Student: How does a nanobody grip a site where oily side chains lie among charged ones? It has to cover the former without stranding the latter away from water. The target is an archaeal thioredoxin-like fold domain-containing protein.

Target sequence: MILKLFIKKDCPKYPAAKALIKHVENRIKTDILDMDTVEGLSEALYYDAIASSIIILDHDKNIVGRFIDDMPSVEELNKLAK

Starting nanobody: QVQLVETGGGSVQAGDSLTLSCAASERVYSIIAAGWYRQVPGKEREPVAALLVEDDKPNYADSVEGRFTISRDNAKNTMYLRMSSLKPEDTAVYYCAALKRVGGRYYKSYWGQGTQVTVSS

Predicted starting complex, target first:
């Protein structure tokens, strides 16, 4: 399972997103995408995401979670993890 | 519904310049981001240039930095990719894309059908 976090400079929800990632980073591969880069912004276009969003993929790259300008709880993440 | 159409592709020689255009089918409000991608057959589509509208700060892939320029004409609802000092490695199908807010927290990207750029040595 992969958690993609979309950020940009001075994103207000970034501290909460970092705390969430810290709780799950040992169990879930995390990919932090900086929208101030061409790569990060291009993935945002691909996943229909903006800053402060989390996209969760299974091992087949299917989207199993979509939190646009929002954060899942740890409990929600645990339900998505196997 | 929004449709994006790329124009300006073609065959040129190494060192030439070419400008691609990406026109929206209607005036589009609430565009968050826009970009250009390219794809060589048998390879995955890769990013070339992208822009966050609110920052008006373009970002480029390392392979095109200093040679390509992304820009917008708000009056024409059109995005451009100016390509200079073209190399055979720039040969690809070029796609434009835009991310639009379509309601509340709902965002949707729109993609063009692509335009071929061929650069001969």
């Amino acid at each position: 399972m992969i958690l993609k976090l979309f950020i940009k400079k001075d994103c207000p929800k970034y501290p909460a997103a970092k705390a969430l990632i810290k709780h799950v980073e040992n169990r879930i591969k995390t990919d932090i995408l900086d929208m101030d880069t061409v790569e990060g912004l291009s993935e945002a276009l691909y996943y229909d995401a903006i800053a402060s969003s989390i996209i969760i993929l299974d091992h087949d790259k299917n989207i199993v979670g979509r939190f646009i300008d929002d954060m899942p709880s740890v409990e929600e993440l645990n339900k998505l993890a196997k | 519904q929004v449709q994006l159409v790329e124009t300006g592709g073609g065959s040129v020689q190494a060192g030439d310049s070419l400008t691609l255009s990406c026109a929206a089918s209607e005036r589009v409000y609430s565009i968050i981001a826009a970009g250009w991608y390219r794809q060589v057959p048998g390879k995955e589509r890769e990013p070339v240039a992208a822009l966050l509208v609110e920052d008006d700060k373009p970002n480029y892939a390392d392979s095109v930095e200093g040679r390509f320029t992304i820009s917008r004409d708000n009056a024409k609802n059109t995005m451009y990719l100016r390509m200079s000092s073209l190399k055979p490695e720039d040969t690809a199908v070029y796609y434009c894309a835009a991310l639009k807010r379509v309601g509340g927290r709902y965002y949707k990207s729109y993609w063009g059908q692509g335009t071929q750029v061929t650069v001969s040595s």

Tutor: Look at both the shape and the charge of each mutation. The structures and binding outcomes here are all predictions, with no affinity measurements behind them. Numbering is sequential along each chain, not by an antibody scheme.

Student: Take L52R/E54N, in CDR2. Binder Leu52 rests on target Lys8, Met35 and Leu41, and Glu54 forms a salt bridge with Lys8.

Tutor: That variant ranks lower than the start and has no reliable pose. Replacing an oily contact with a positive charge near target Lys8, while removing an acid, probably suits the site poorly.

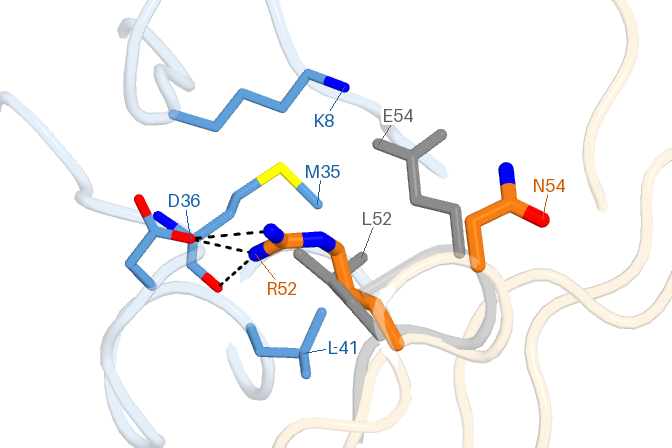
L52R/E54N beside target Lys8, Met35, Asp36 and Leu41, with old side chains gray, new ones orange and target residues blue. Here and below, any dashes link polar atoms that lie close in one sampled model; the text counts only contacts that most of the models share.

Student: What about A33G/K108D? Ala33 in CDR1 sits against target Leu41, while Lys108 in CDR3 grazes target Asp48.

Tutor: A large predicted loss, with no dependable placement. Glycine gives up a packing methyl group, and aspartate may repel target Asp48; either could be responsible.

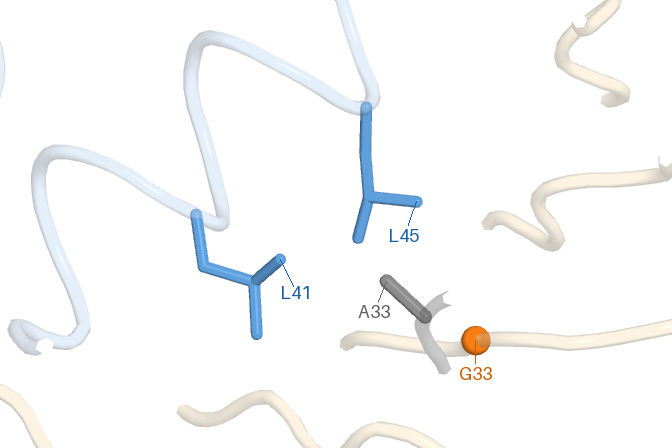
A33G with target Leu41 and Leu45.

Student: And G35R/S109D? Gly35 in CDR1 brushes target Leu45. Ser109 in CDR3 hydrogen-bonds to that leucine's backbone and to target Asp48.

Tutor: It ranks far lower, and its pose is uncertain. Arginine may not fit where glycine sat, and Asp109 would face an acid and a backbone carbonyl without the hydrogen that serine's hydroxyl donates.

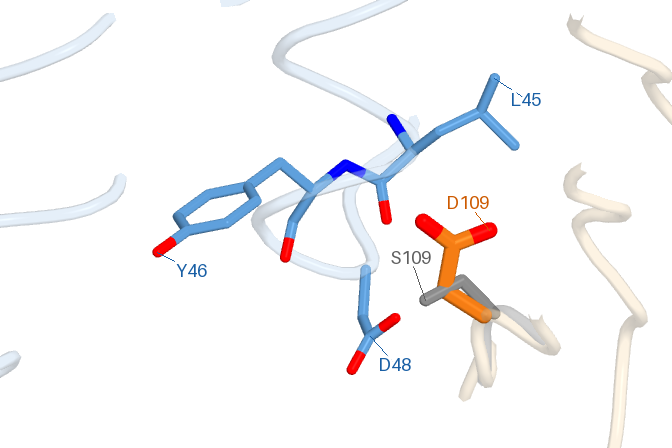
S109D near target Leu45, Tyr46 and Asp48, with the variant laid onto the earlier design's pose.

Student: How does N59K/S109T fare? Asn59 in CDR2 lies against target Thr37 and Val38, and Ser109 makes those same hydrogen bonds.

Tutor: It is predicted to bind better and becomes the working design. Lys59 also reaches target Asp36 and Leu41, while Thr109 keeps the hydrogen bonds and adds packing on Leu45. Both plausibly help by covering more surface, although binder Tyr37 loses one hydrogen bond to target Ser42.

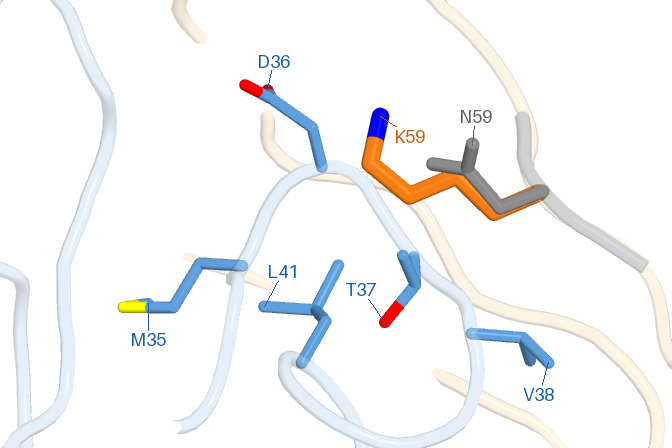
N59K with target Met35, Asp36, Thr37, Val38 and Leu41.

Student: What follows from I32P/A97G? Ile32 in CDR1 just reaches target Ile50, and Ala97, at the base of CDR3, has no lasting contact.

Tutor: A predicted loss against the working design. Pro32 still skims target Ile50 and Gly97 skims Leu45, so the contacts don't explain it. Proline and glycine may disturb the binder's backbone.

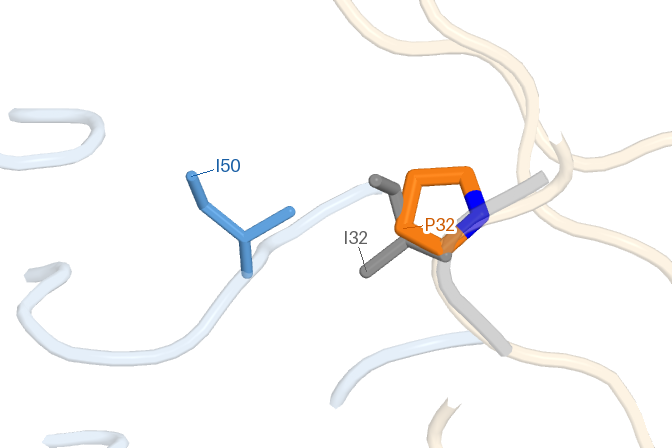
I32P beside target Ile50.

Student: Consider A33P/Y107E. In the working design, Ala33 touches target Leu45, and Tyr107 in CDR3 covers target Ile50 and Ile68.

Tutor: This pair is predicted to bind far worse, with no trustworthy pose. Proline could distort the backbone, or glutamate could be unwelcome on oily residues near target Asp48.

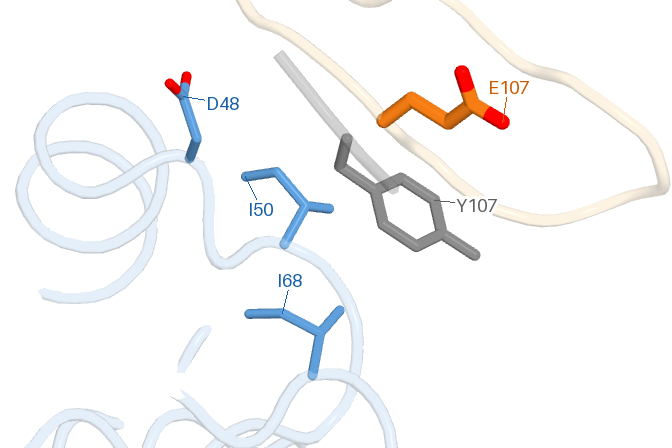
Y107E with target Asp48, Ile50 and Ile68.

Student: What of A97K/L99V? Ala97 makes no regular contact, but Leu99 in CDR3 leans on target Leu45 and Asp48.

Tutor: The predicted loss is large, and no convincing complex emerges. Valine may be too short to replace leucine, while lysine brings bulk and charge to a possibly cramped spot.

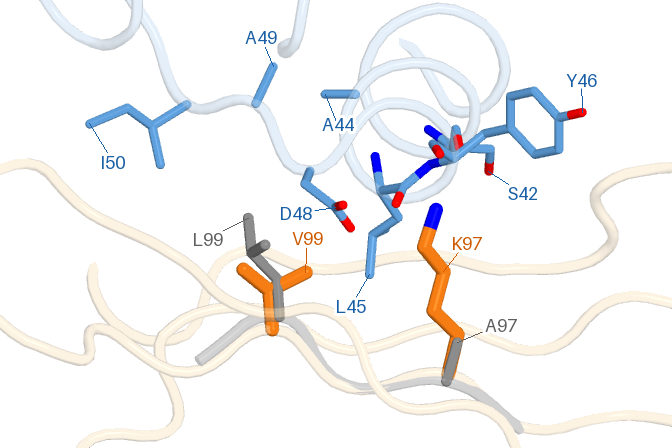
A97K/L99V near target Ser42 and Ala44 through Ile50, with the variant laid onto the earlier design's pose.

Student: Suppose we take R105K/T109D. Arg105 in CDR3 pairs with target Asp70, close to the like charge of Lys13. Thr109 holds target Leu45 and Asp48.

Tutor: It ranks far below the working design. Neither new residue keeps a steady contact, and the binder shifts, bringing its Leu52 and Leu99 onto target Ile50. Aspartate at 109 has now accompanied two large losses, which suggests repulsion from target Asp48, though it never appears alone.

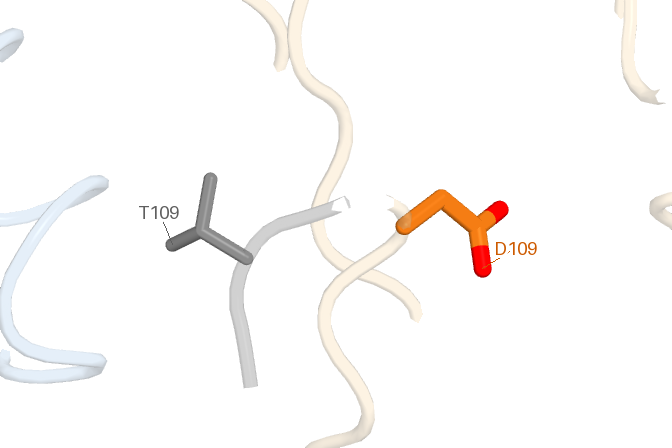
T109D, with the old binder laid onto the new pose and no target residue close enough to draw.

Student: And A50G/L99F? Ala50 in CDR2 touches target Leu41, and Leu99 rests on target Leu45 and Asp48.

Tutor: Predicted binding is far worse, and the pose is unresolved. Glycine removes packing, and phenylalanine may be too bulky. Position 99 may need leucine's particular shape, but both substitutes came with another mutation.

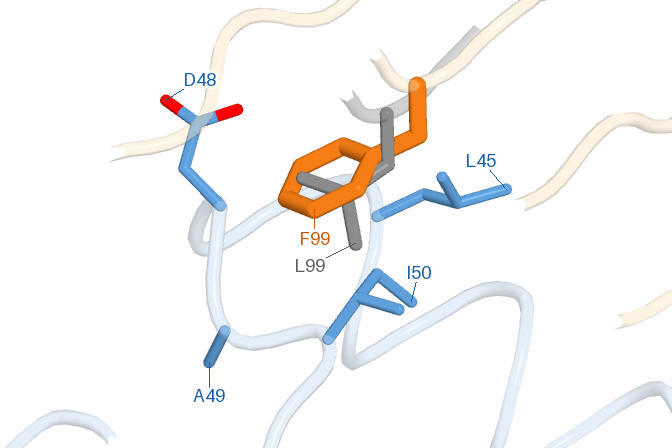
L99F with target Leu45, Asp48, Ala49 and Ile50.

Student: Where does Y107A/K108V land? Tyr107 lies over target Ile50 and Ile68, while Lys108 scarcely meets target Asp48.

Tutor: About level, so the working design stays. Ala107 only grazes target Asp48 and Ile50, and Val108 grazes Asp48. Binder Arg105 loses its salt bridge but, with Tyr106, settles onto target Ile68, perhaps making up for the missing ring.

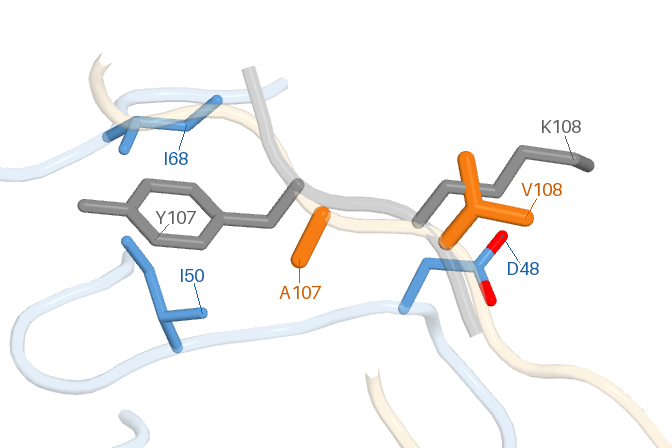
Y107A/K108V with target Asp48, Ile50 and Ile68.

Student: What happens with A50L/P58G? Ala50 packs only against target Leu41, and Pro58 in CDR2 has no consistent contact.

Tutor: A predicted gain, and this becomes the working design. Leu50 spans target Val38, Leu41 and Ser42. In the binder's framework, Tyr37 regains its hydrogen bond to Ser42 and Pro47 meets Val38, though Asp55 loses its salt bridge to target Lys8. Leucine probably fills space that alanine left empty; Gly58 stays off the target but could help indirectly.

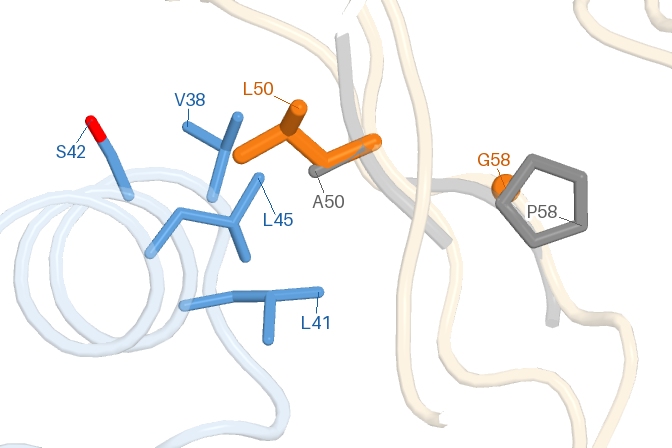
A50L/P58G with target Val38, Leu41, Ser42 and Leu45.

Student: How about D55E/R101H? Asp55 in CDR2 sits near the like charge of target Asp36, and Arg101 in CDR3 has no stable contact.

Tutor: The ranking hardly moves, and neither mutation is kept. Glu55 remains near target Asp36 and His101 stays clear of the target, so the interface chemistry seems little altered.

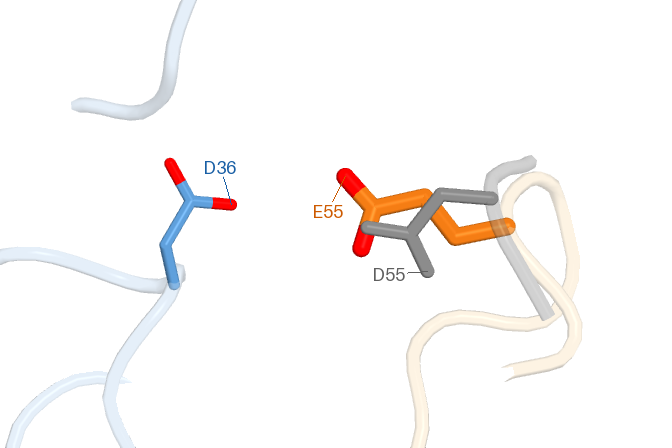
D55E beside target Asp36.

Student: Take L50A/K108Y. Leu50 covers target Val38, Leu41 and Ser42, and Lys108 brushes target Asp48.

Tutor: It is predicted to bind worse. Ala50 reaches only target Leu41, the contacts recently gained by binder Tyr37 and Pro47 disappear, and Tyr108 merely grazes target Asp48. With Gly58 still present, this supports leucine as the source of the earlier gain, though Tyr108 could share in the loss.

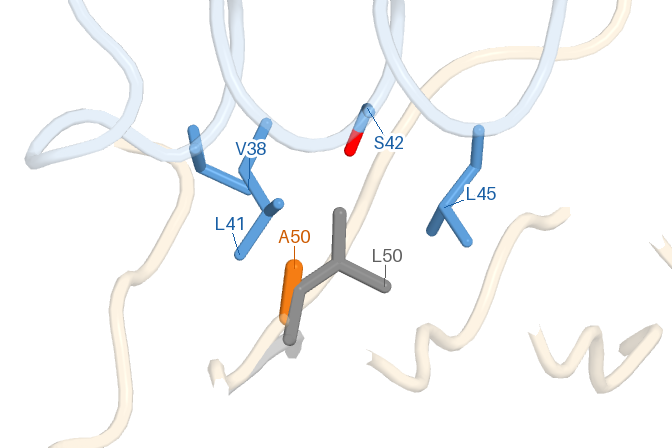
L50A with target Val38, Leu41, Ser42 and Leu45.

Student: And L52M/D55E? Leu52 now lies on target Met35 and Leu41, with Asp55 near target Asp36.

Tutor: No real predicted change, so the working design stands. Met52 retains only target Leu41, while Glu55 forms a salt bridge with Lys8 but remains close to Asp36. Small gains and losses may cancel.

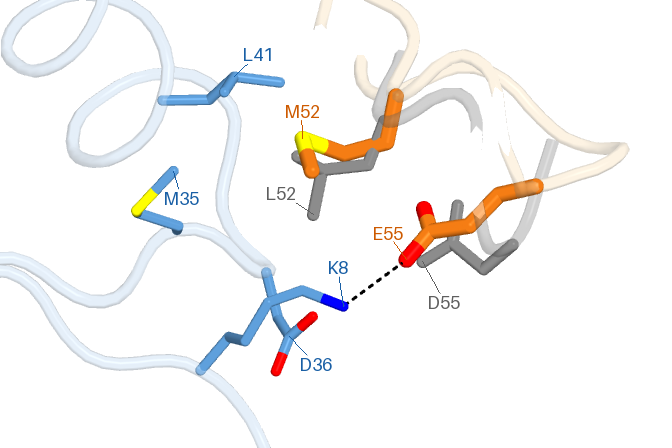
L52M/D55E with target Lys8, Met35, Asp36 and Leu41.

Student: What does A33L/D55P do? Ala33 meets target Leu41, and Asp55 neighbours target Asp36.

Tutor: That one ranks lower. Leu33 touches both target Leu41 and Leu45, but Pro55 barely reaches target Lys8, and binder Glu54 loses its salt bridge there. Proline may reshape CDR2, or the larger leucine may nudge the binder out of place.

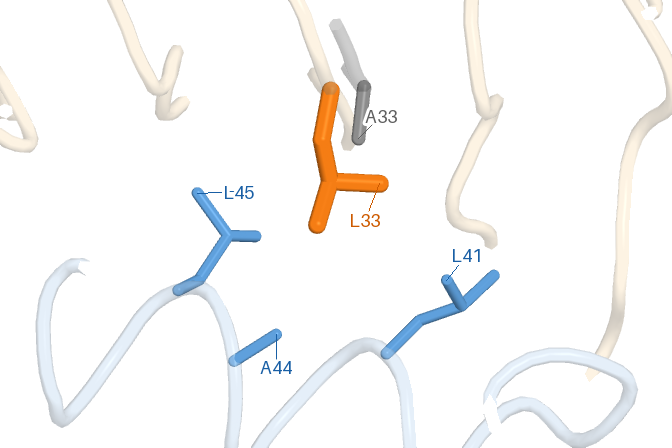
A33L with target Leu41, Ala44 and Leu45.

Student: What about L51Y/Y107M? Leu51 in CDR2 skims target Leu41, and Tyr107 rests on target Ile50 and Ile68.

Tutor: Predicted binding is essentially unchanged, and the pair is not carried forward. Tyr51 still just skims target Leu41, while Met107 covers both isoleucines and Asp48. As with alanine, position 107 seems not to need a ring.

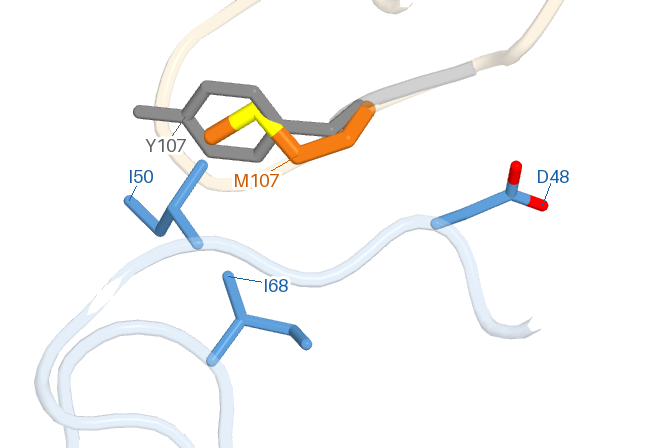
Y107M with target Asp48, Ile50 and Ile68.

Student: And L52I/E54A? Leu52 contacts target Met35 and Leu41, while Glu54 lies along target Lys8 and pairs with its charge.

Tutor: It ranks about the same and is set aside. Ile52 packs against target Lys8, Met35 and Leu41. Ala54 loses contact, but binder Asp55 takes over the salt bridge, which may be why little changes.

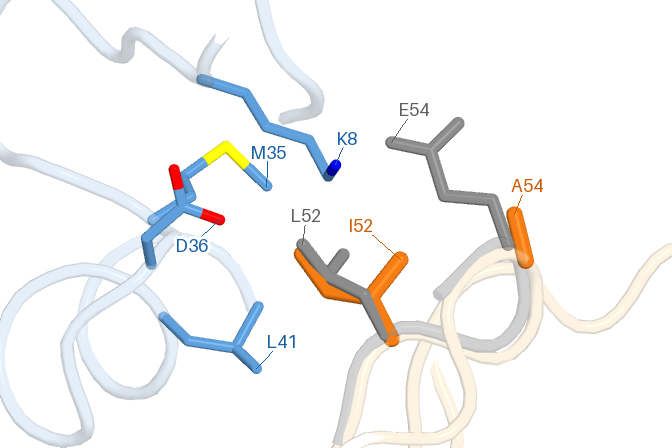
L52I/E54A with target Lys8, Met35, Asp36 and Leu41.

Student: Which design is best overall?

Tutor: The working design, carrying A50L/P58G/N59K/S109T. It is predicted to bind far better than the start, with moderate confidence in the modelled interface.

Final sequence: QVQLVETGGGSVQAGDSLTLSCAASERVYSIIAAGWYRQVPGKEREPVALLLVEDDKGKYADSVEGRFTISRDNAKNTMYLRMSSLKPEDTAVYYCAALKRVGGRYYKTYWGQGTQVTVSS

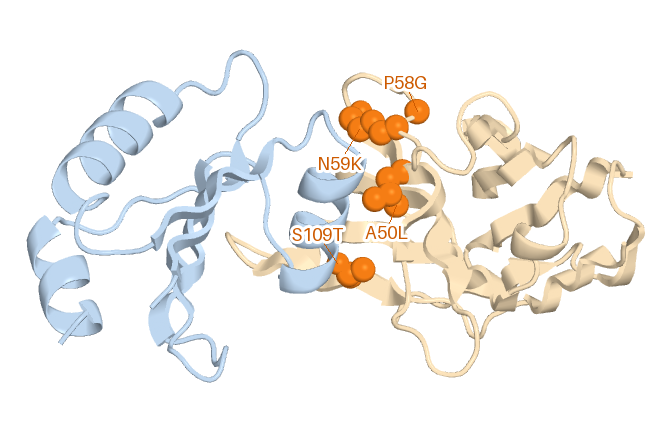
The whole final complex, with the target pale blue, the binder pale orange and the side chains that differ from the start as orange spheres.

Student: So what does this target want from a binder?

Tutor: The predictions favor close packing on the target's helical stretch of Val38, Leu41, Ser42 and Leu45. On the binder, that means leucine at 50 and 99, alanine at 33, and a medium-sized oily residue at 52, with framework Tyr37 hydrogen-bonding to target Ser42. At the edges, they favor lysine at 59 along target Asp36 to Val38, and a small hydroxyl side chain at 109, with threonine serving both target Leu45 and Asp48. An acid at binder 54 or 55 can partner target Lys8, and position 107 accepts several uncharged side chains.

They disfavor acids at binder 107 to 109, near target Asp48, long positive side chains at 35, 52 or 97, glycine at 33 or 50, and proline at 32, 33 or 55. Because the mutations come in pairs, each of these preferences remains an inference.